Side-chain replacements in a minibinder against ribosomal protein uL23

The target is large ribosomal subunit protein uL23, with the sequence MNLNDVIKGPLITEKLDKAREKFRQYSFIVDRKATKHDVARAVETLFKVTVEGVNTNIVRGKIKRVGRSIGKRPNFKKAVVTLKQGDSIELFEGGAA

The starting design is an 84-residue minibinder with the sequence PSLIEFFEIIREKAREKVREKLRENGSISKKDIRRLAREVAREVREYYRRLEPENENERERIYWFMQGAYKVARRRVAAFVAQQ

Modelled complex:
């Protein structure tokens, strides 16, 4: 899989901010076909870090009501990436507000 | 469009908004942080909405960049405020 196609976007929540600070865990939205190996390789290459582990799971999209319409957010694959001690991805830093 | 470019666009817009607000008011509250983040996110979403993706993978990245714009913007705005 092309490395540029593996990572679709960041996944950020207050829970994930805590996991990042305590456990060096960074979460991403990834291609549904991406394996744990694909994710690790993409993160190491893109951010110049060493990955200790990857966990993935499918998150089902929620049905949302917008006015009188009903829309559903797409399902997505979540990857939680654990970095080697001493490594970080600065782009995620900035603290919780 | 790349993930690094997405973060950089938001960083630059957030910096500009914080500096502008400080010139106007001299300080920035937590309510201001949310307001500025919404402004940054709106501008970022407009930028990506105008792009024409070349393939399905680019379309998916643009979609998720737009979905994540506010939360990334909020963290960038908060970071610049903390530096003041």
């Amino acid at each position: 899989m092309n490395l540029n196609d593996v990572i679709k976007g960041p996944l950020i929540t207050e829970k994930l901010d805590k996991a990042r600070e305590k456990f060096r865990q960074y979460s991403f939205i990834v291609d549904r076909k991406a394996t744990k190996h694909d994710v690790a390789r993409a993160v190491e290459t893109l951010f110049k870090v060493t990955v200790e582990g990857v966990n993935t799971n499918i998150v089902r999209g929620k049905i949302k009501r917008v006015g009188r319409s009903i829309g559903k957010r797409p399902n997505f694959k979540k990857a939680v990436v654990t970095l080697k001690q001493g490594d970080s991805i600065e782009l995620f830093e900035g603290g919780a507000a | 469009p790349s993930l690094i470019e997405f973060f950089e666009i938001i960083r630059e817009k957030a910096r500009e908004k914080v500096r502008e607000k400080l010139r106007e008011n001299g300080s920035i509250s937590k309510k201001d942080i949310r307001r500025l983040a919404r402004e940054v996110a709106r501008e970022v979403r407009e930028y990506y909405r105008r792009l024409e993706p070349e393939n399905e993978n680019e379309r998916e990245r643009i979609y998720w960049f737009m979905q994540g714009a506010y939360k990334v913007a909020r963290r960038r705005v908060a970071a610049f405020v903390a530096q003041q």

All structures, and all judgments of whether a change strengthens, weakens or preserves binding, are computed rather than measured.

In the first trial, modeling suggests that with R74A the binder keeps about the same affinity. Position 74, on the binder's third helix, makes no steady target contact as arginine or alanine, so its long, charged side chain appears dispensable. The starting design is kept.

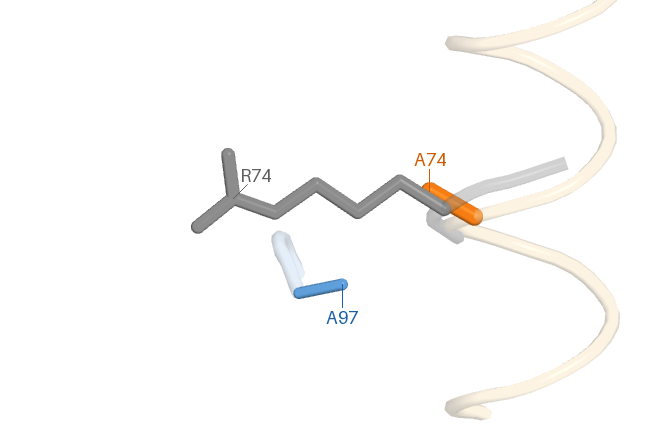
R74A near target A97, with the old side chain in gray, the new one in orange and the target in blue. In every panel, a dashed line is a polar contact in that particular model; the discussion ignores those that don't recur across predictions.

The second trial combines R61I, F65M and A78Q on the third helix, and they lower predicted affinity. R61 forms a salt bridge with target D5 and a hydrogen bond to the backbone of target N4. Isoleucine can do neither and only rests against target K8. M65 gives up the phenylalanine's contact with target G9, while position 78 stays clear of the target. Either loss could explain the decline, and the replacements are dropped.

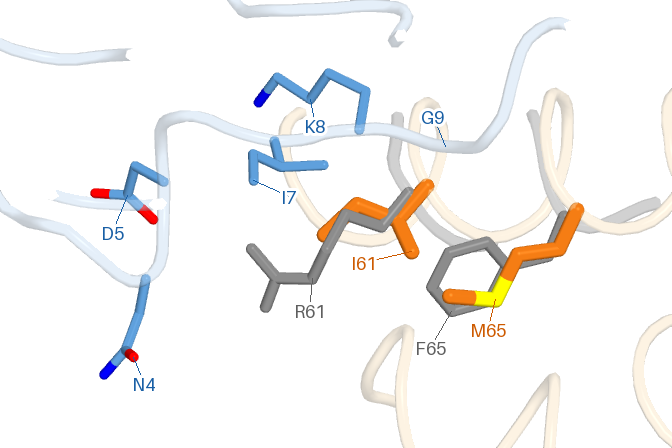
R61I and F65M with target N4, D5, I7, K8 and G9.

Swap in L3F, V72Y and R76F, and the binder is predicted to be far weaker. On the first helix, position 3 leaves target P10 and F28 for I7, L46 and F47. Y72 reaches beyond target I12 to P10, and F76 loses the arginine's hydrogen bond to the backbone of target E93. Binder F6 and F7 also lose contacts, suggesting that the rings together disturb the fit. None is kept.

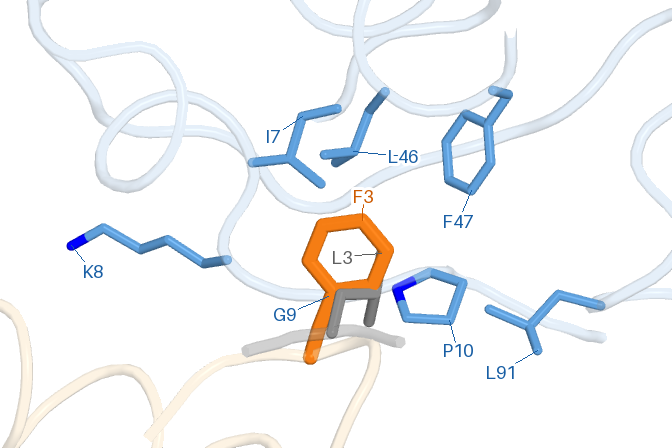
L3F with target I7 to P10, L46, F47 and L91.

With N57A, Y63L, W64Y and V72L, modeling suggests a large loss of affinity. In the starting design, N57 hydrogen-bonds to target D5 and K8, Y63 lies against target P74, W64 covers target K8, I29, P74 and F76, and V72 meets target I12. Removing the amide and shrinking the aromatic side chains may cost too much, but the variant has no reliable pose from which to judge, and it is discarded.

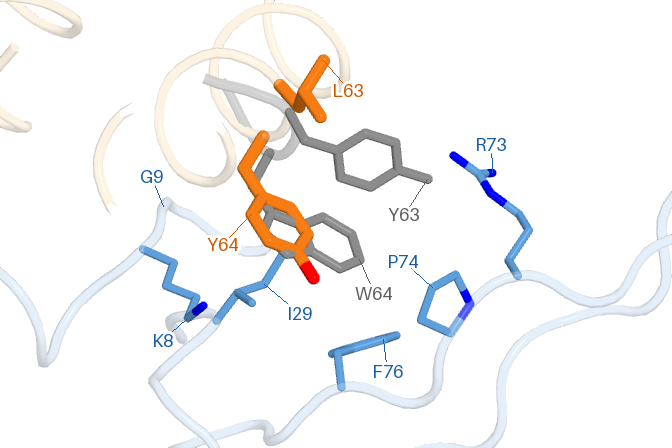
W64Y and Y63L with target K8, G9, I29, R73, P74 and F76.

The effect of L3H, E60R, R74L and A78N is a sharp drop in predicted affinity. The new contacts are uncertain, because the model cannot place this binder confidently. Histidine brings polarity to a position lying on target G9, P10 and F28, and R60 puts a positive charge where glutamate pairs with target K8. Both are likelier causes than the replacements at 74 and 78, which start without steady contacts. The starting design stands.

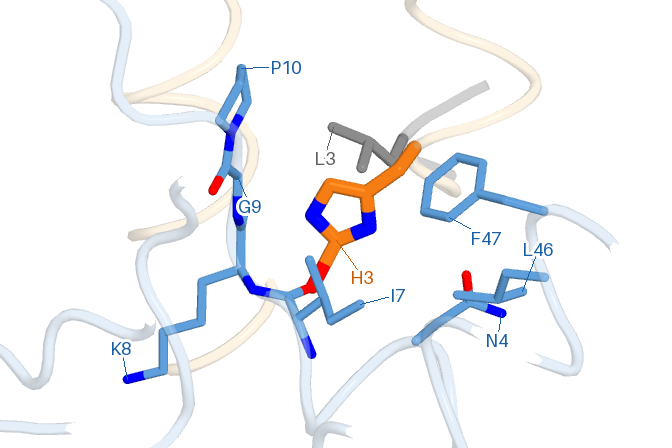
L3H with target N4, I7 to P10, L46 and F47.

Introducing L3T, N57D, E60I and K71P also leaves a much weaker binder in the prediction, with no dependable pose. Threonine offers less hydrophobic surface than leucine, D57 would face the like charge of target D5, and I60 cannot form a salt bridge with target K8. Proline may also distort the third helix where K71 meets target I12. These effects cannot be separated, and the set is rejected.

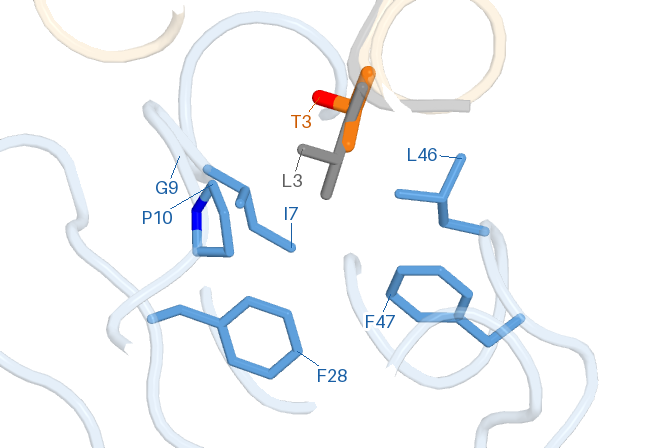
L3T, with the variant laid onto the earlier design's pose, beside target I7, G9, P10, F28, L46 and F47.

Modeling suggests that with P1Q the binder gains affinity. Neither residue at the binder's N-terminus touches the target steadily, so the contacts do not explain the gain. This variant becomes the best design so far.

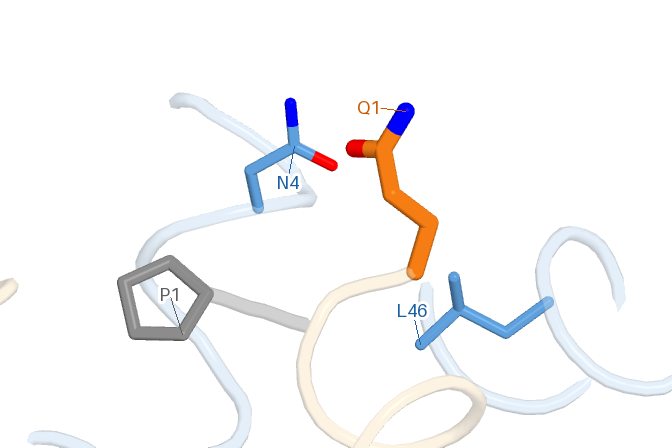
P1Q near target N4 and L46, with the old binder laid onto the new pose.

Together, N57F, W64L and R76I greatly lower predicted affinity relative to that design. F57 stays beside target D5 and K8 but cannot hydrogen-bond to them. L64 retains target K8 and I29 but falls short of P74 and F76. I76 touches target F92, in place of the arginine's hydrogen bonds to the backbone of target L91 and E93. New backbone bonds from binder R11 and R61 apparently fail to compensate, and the replacements are dropped.

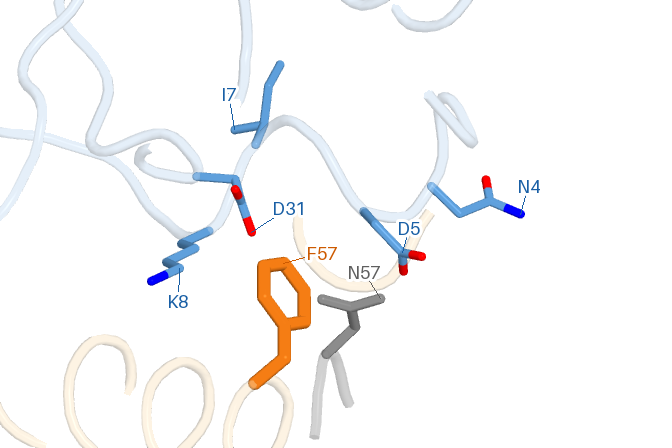
N57F with target N4, D5, I7, K8 and D31.

Swap in R11M, V72F, R76Q and A79T, and the binder is expected to be weaker. M11, on the first helix, gains contact with target L91 and G95, and F72 remains on target I12. However, Q76 loses the arginine's backbone bonds, T79 only grazes target G94, and binder K71 and R75 loosen their hold on target I12. These losses plausibly outweigh the added packing, and nothing is carried forward.

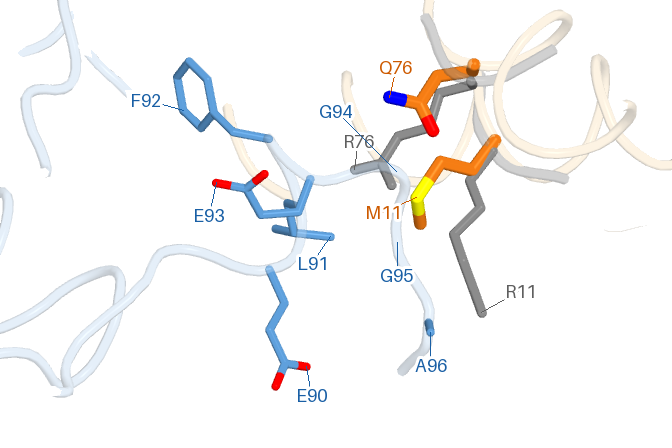
R76Q and R11M with target E90 to A96.

With L3F, E12D, M66I and G68A, modeling suggests a gain in affinity. This time F3 keeps the leucine's contacts with target G9, P10 and F28 and adds I7, F47, L91 and F92, a largely hydrophobic pocket suited to an aromatic ring. A68, whose methyl group also favors a helix, now touches target P10, as does binder F65. Positions 12 and 66 make no steady contact. The contrast with the third trial suggests that the value of F3 depends on its companions. All four replacements enter the best design so far.

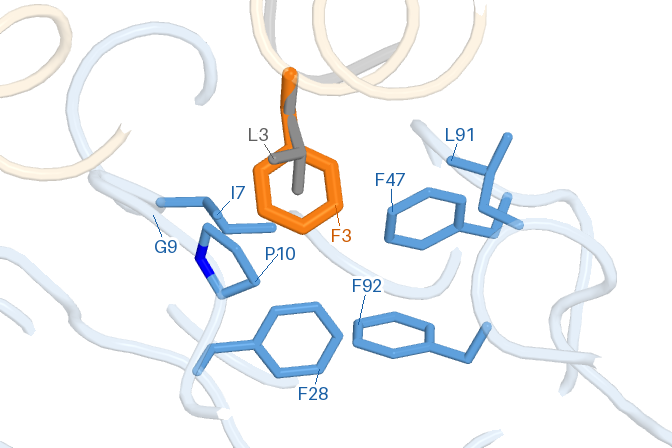
L3F with target I7, G9, P10, F28, F47, L91 and F92.

On its own, V72M sharply lowers predicted affinity. Valine touches only target I12, whereas methionine extends to P10 and L91. Meanwhile, binder F3, I4 and F7 lose contact with target F92, L91 and P10, respectively. The longer side chain seems to intrude on the surface used by the first helix, so extra contacts at one position come at the expense of others. Valine is retained.

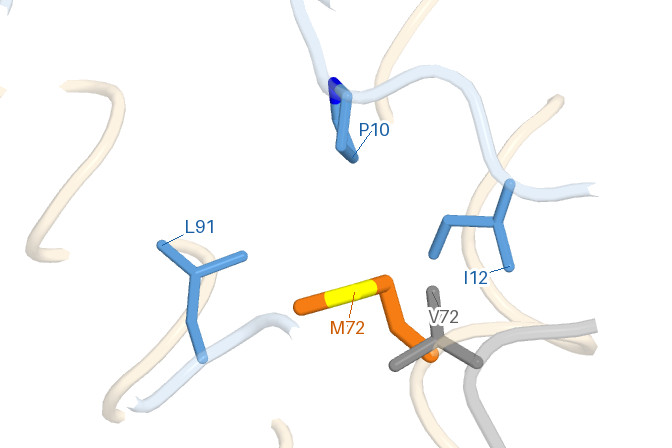
V72M with target P10, I12 and L91.

Introduce K13L, and the binder is predicted to bind much like the best design so far. This first-helix position has no steady target contact with either side chain, which probably explains why removing its charge matters little. The replacement is not adopted.

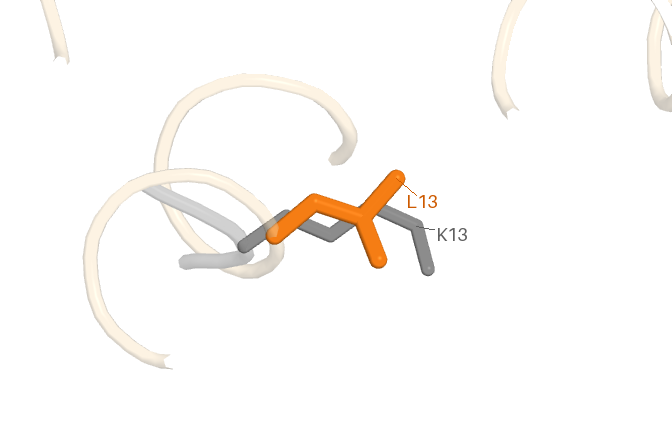
K13L, with no target residue close enough to be drawn.

Modeling suggests that with I10V, E54K and V72L the binder gains affinity. Like valine, L72 touches only target I12, and its branched side chain may cover that residue better without methionine's reach. Position 10 on the first helix and position 54 in a loop make no steady contact, while binder Q1 now meets target L46. The contacts change too little to assign credit, and all three replacements join the best design so far.

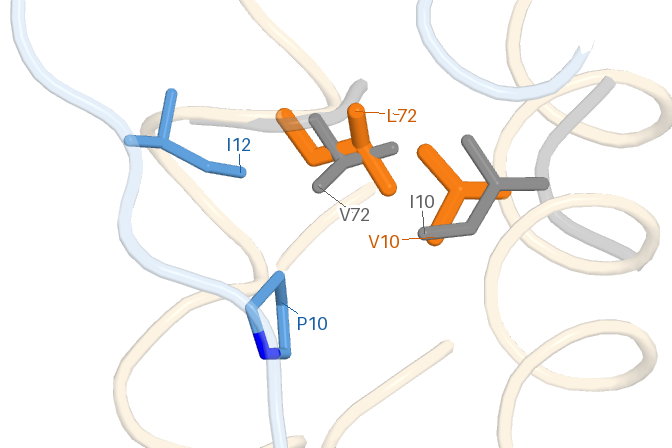
V72L and I10V with target P10 and I12.

The combination of L72Q, R75G and F80L greatly reduces predicted affinity. Q72 still meets target I12, but sets a polar amide against a hydrocarbon. G75 loses both the arginine's packing on target I12 and its salt bridge with target D17, and glycine tends to destabilize helices. L80 no longer reaches target A96. Each could contribute, and none is kept.

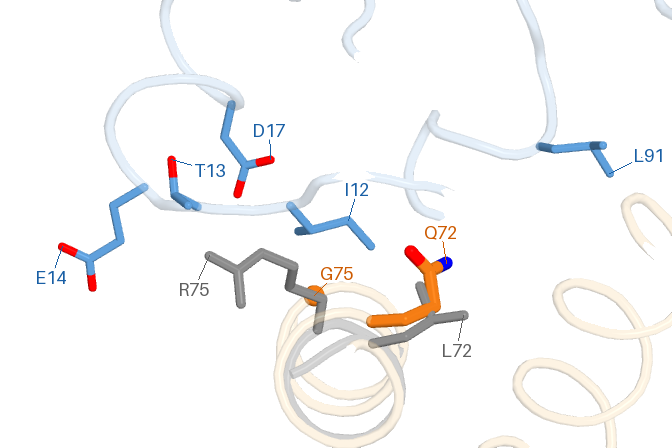
R75G and L72Q with target I12, T13, E14, D17 and L91.

Swap in F3L, F7L, N57S and Q67R, and the modeled binder is weaker. L3 loses target P10, L91 and F92, and L7 also leaves P10, although it gains target F47. S57 preserves the hydrogen bonds to target D5 and K8, while R67 brings a positive charge against target R73. Thinner hydrophobic packing and charge repulsion are both plausible causes, and the variant is set aside.

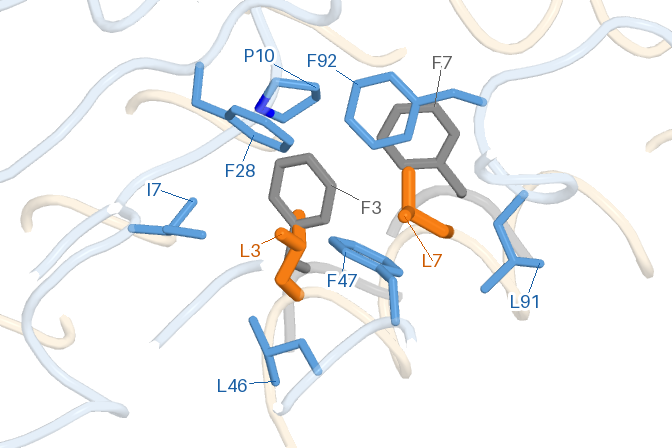
F3L and F7L with target I7, P10, F28, L46, F47, L91 and F92.

With F7W, A79L, F80T and Q83S, modeling suggests a large loss of affinity. W7 gains a hydrogen bond to the backbone of target L91 but leaves P10. Near the end of the third helix, L79 presses on target G94 and G95, T80 loses target A96, and S83 gives up a marginal contact. The bulkier residues may fit poorly, though no single cause is isolated, and the replacements are discarded.

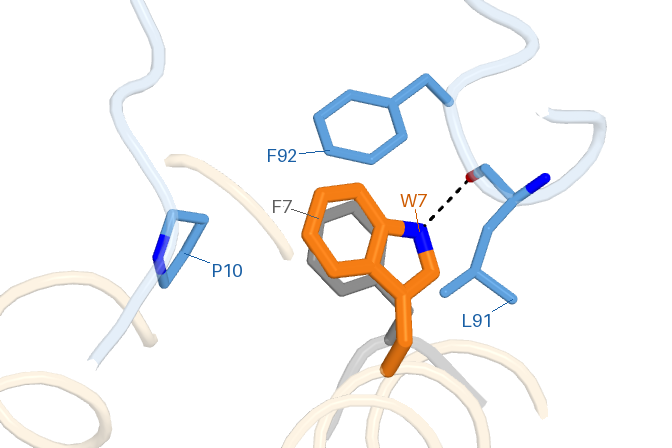
F7W with target P10, L91 and F92.

The best design overall carries P1Q, L3F, I10V, E12D, E54K, M66I, G68A and V72L. It has a confidently modeled interface and is predicted to bind far better than the starting design. Its sequence is QSFIEFFEIVRDKAREKVREKLRENGSISKKDIRRLAREVAREVREYYRRLEPKNENERERIYWFIQAAYKLARRRVAAFVAQQ

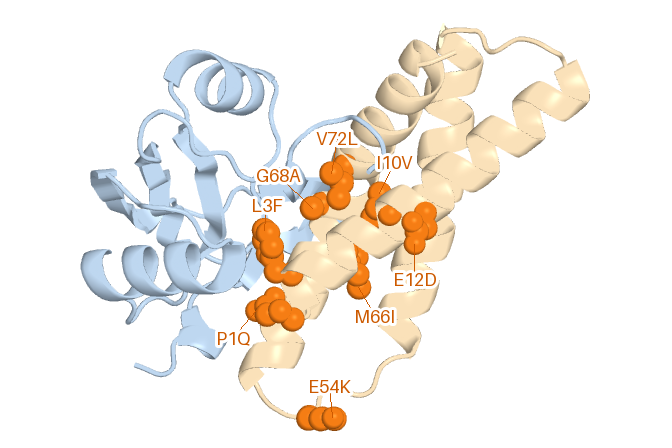
The final complex, with the target in pale blue, the binder in pale orange and the side chains that differ from the start as orange spheres.

The predictions favor a binder that covers the hydrophobic surface around target P10, F28, F47, L91 and F92, using phenylalanines at positions 3 and 7 supported by I4, F6, F65 and a small A68. They also favor aromatic residues at 63 and 64 over target P74, with tryptophan at 64 extending to target I29 and F76, and a branched aliphatic residue at 72 against target I12. Around this packing, they favor hydrogen bonding from N57 and R61 near target D5 and K8, an acidic residue at 60 for target K8, and arginines at 75 and 76 for target D17 and the backbone near target L91.

The predictions disfavor methionine at 72, the only harmful replacement tested alone. Less certainly, because these changes come in groups, they disfavor aromatic or polar residues at 72, polar residues at 3, proline or glycine in place of K71 or R75, like charges facing the target's, and exchanging hydrogen-bonding side chains for hydrophobic ones.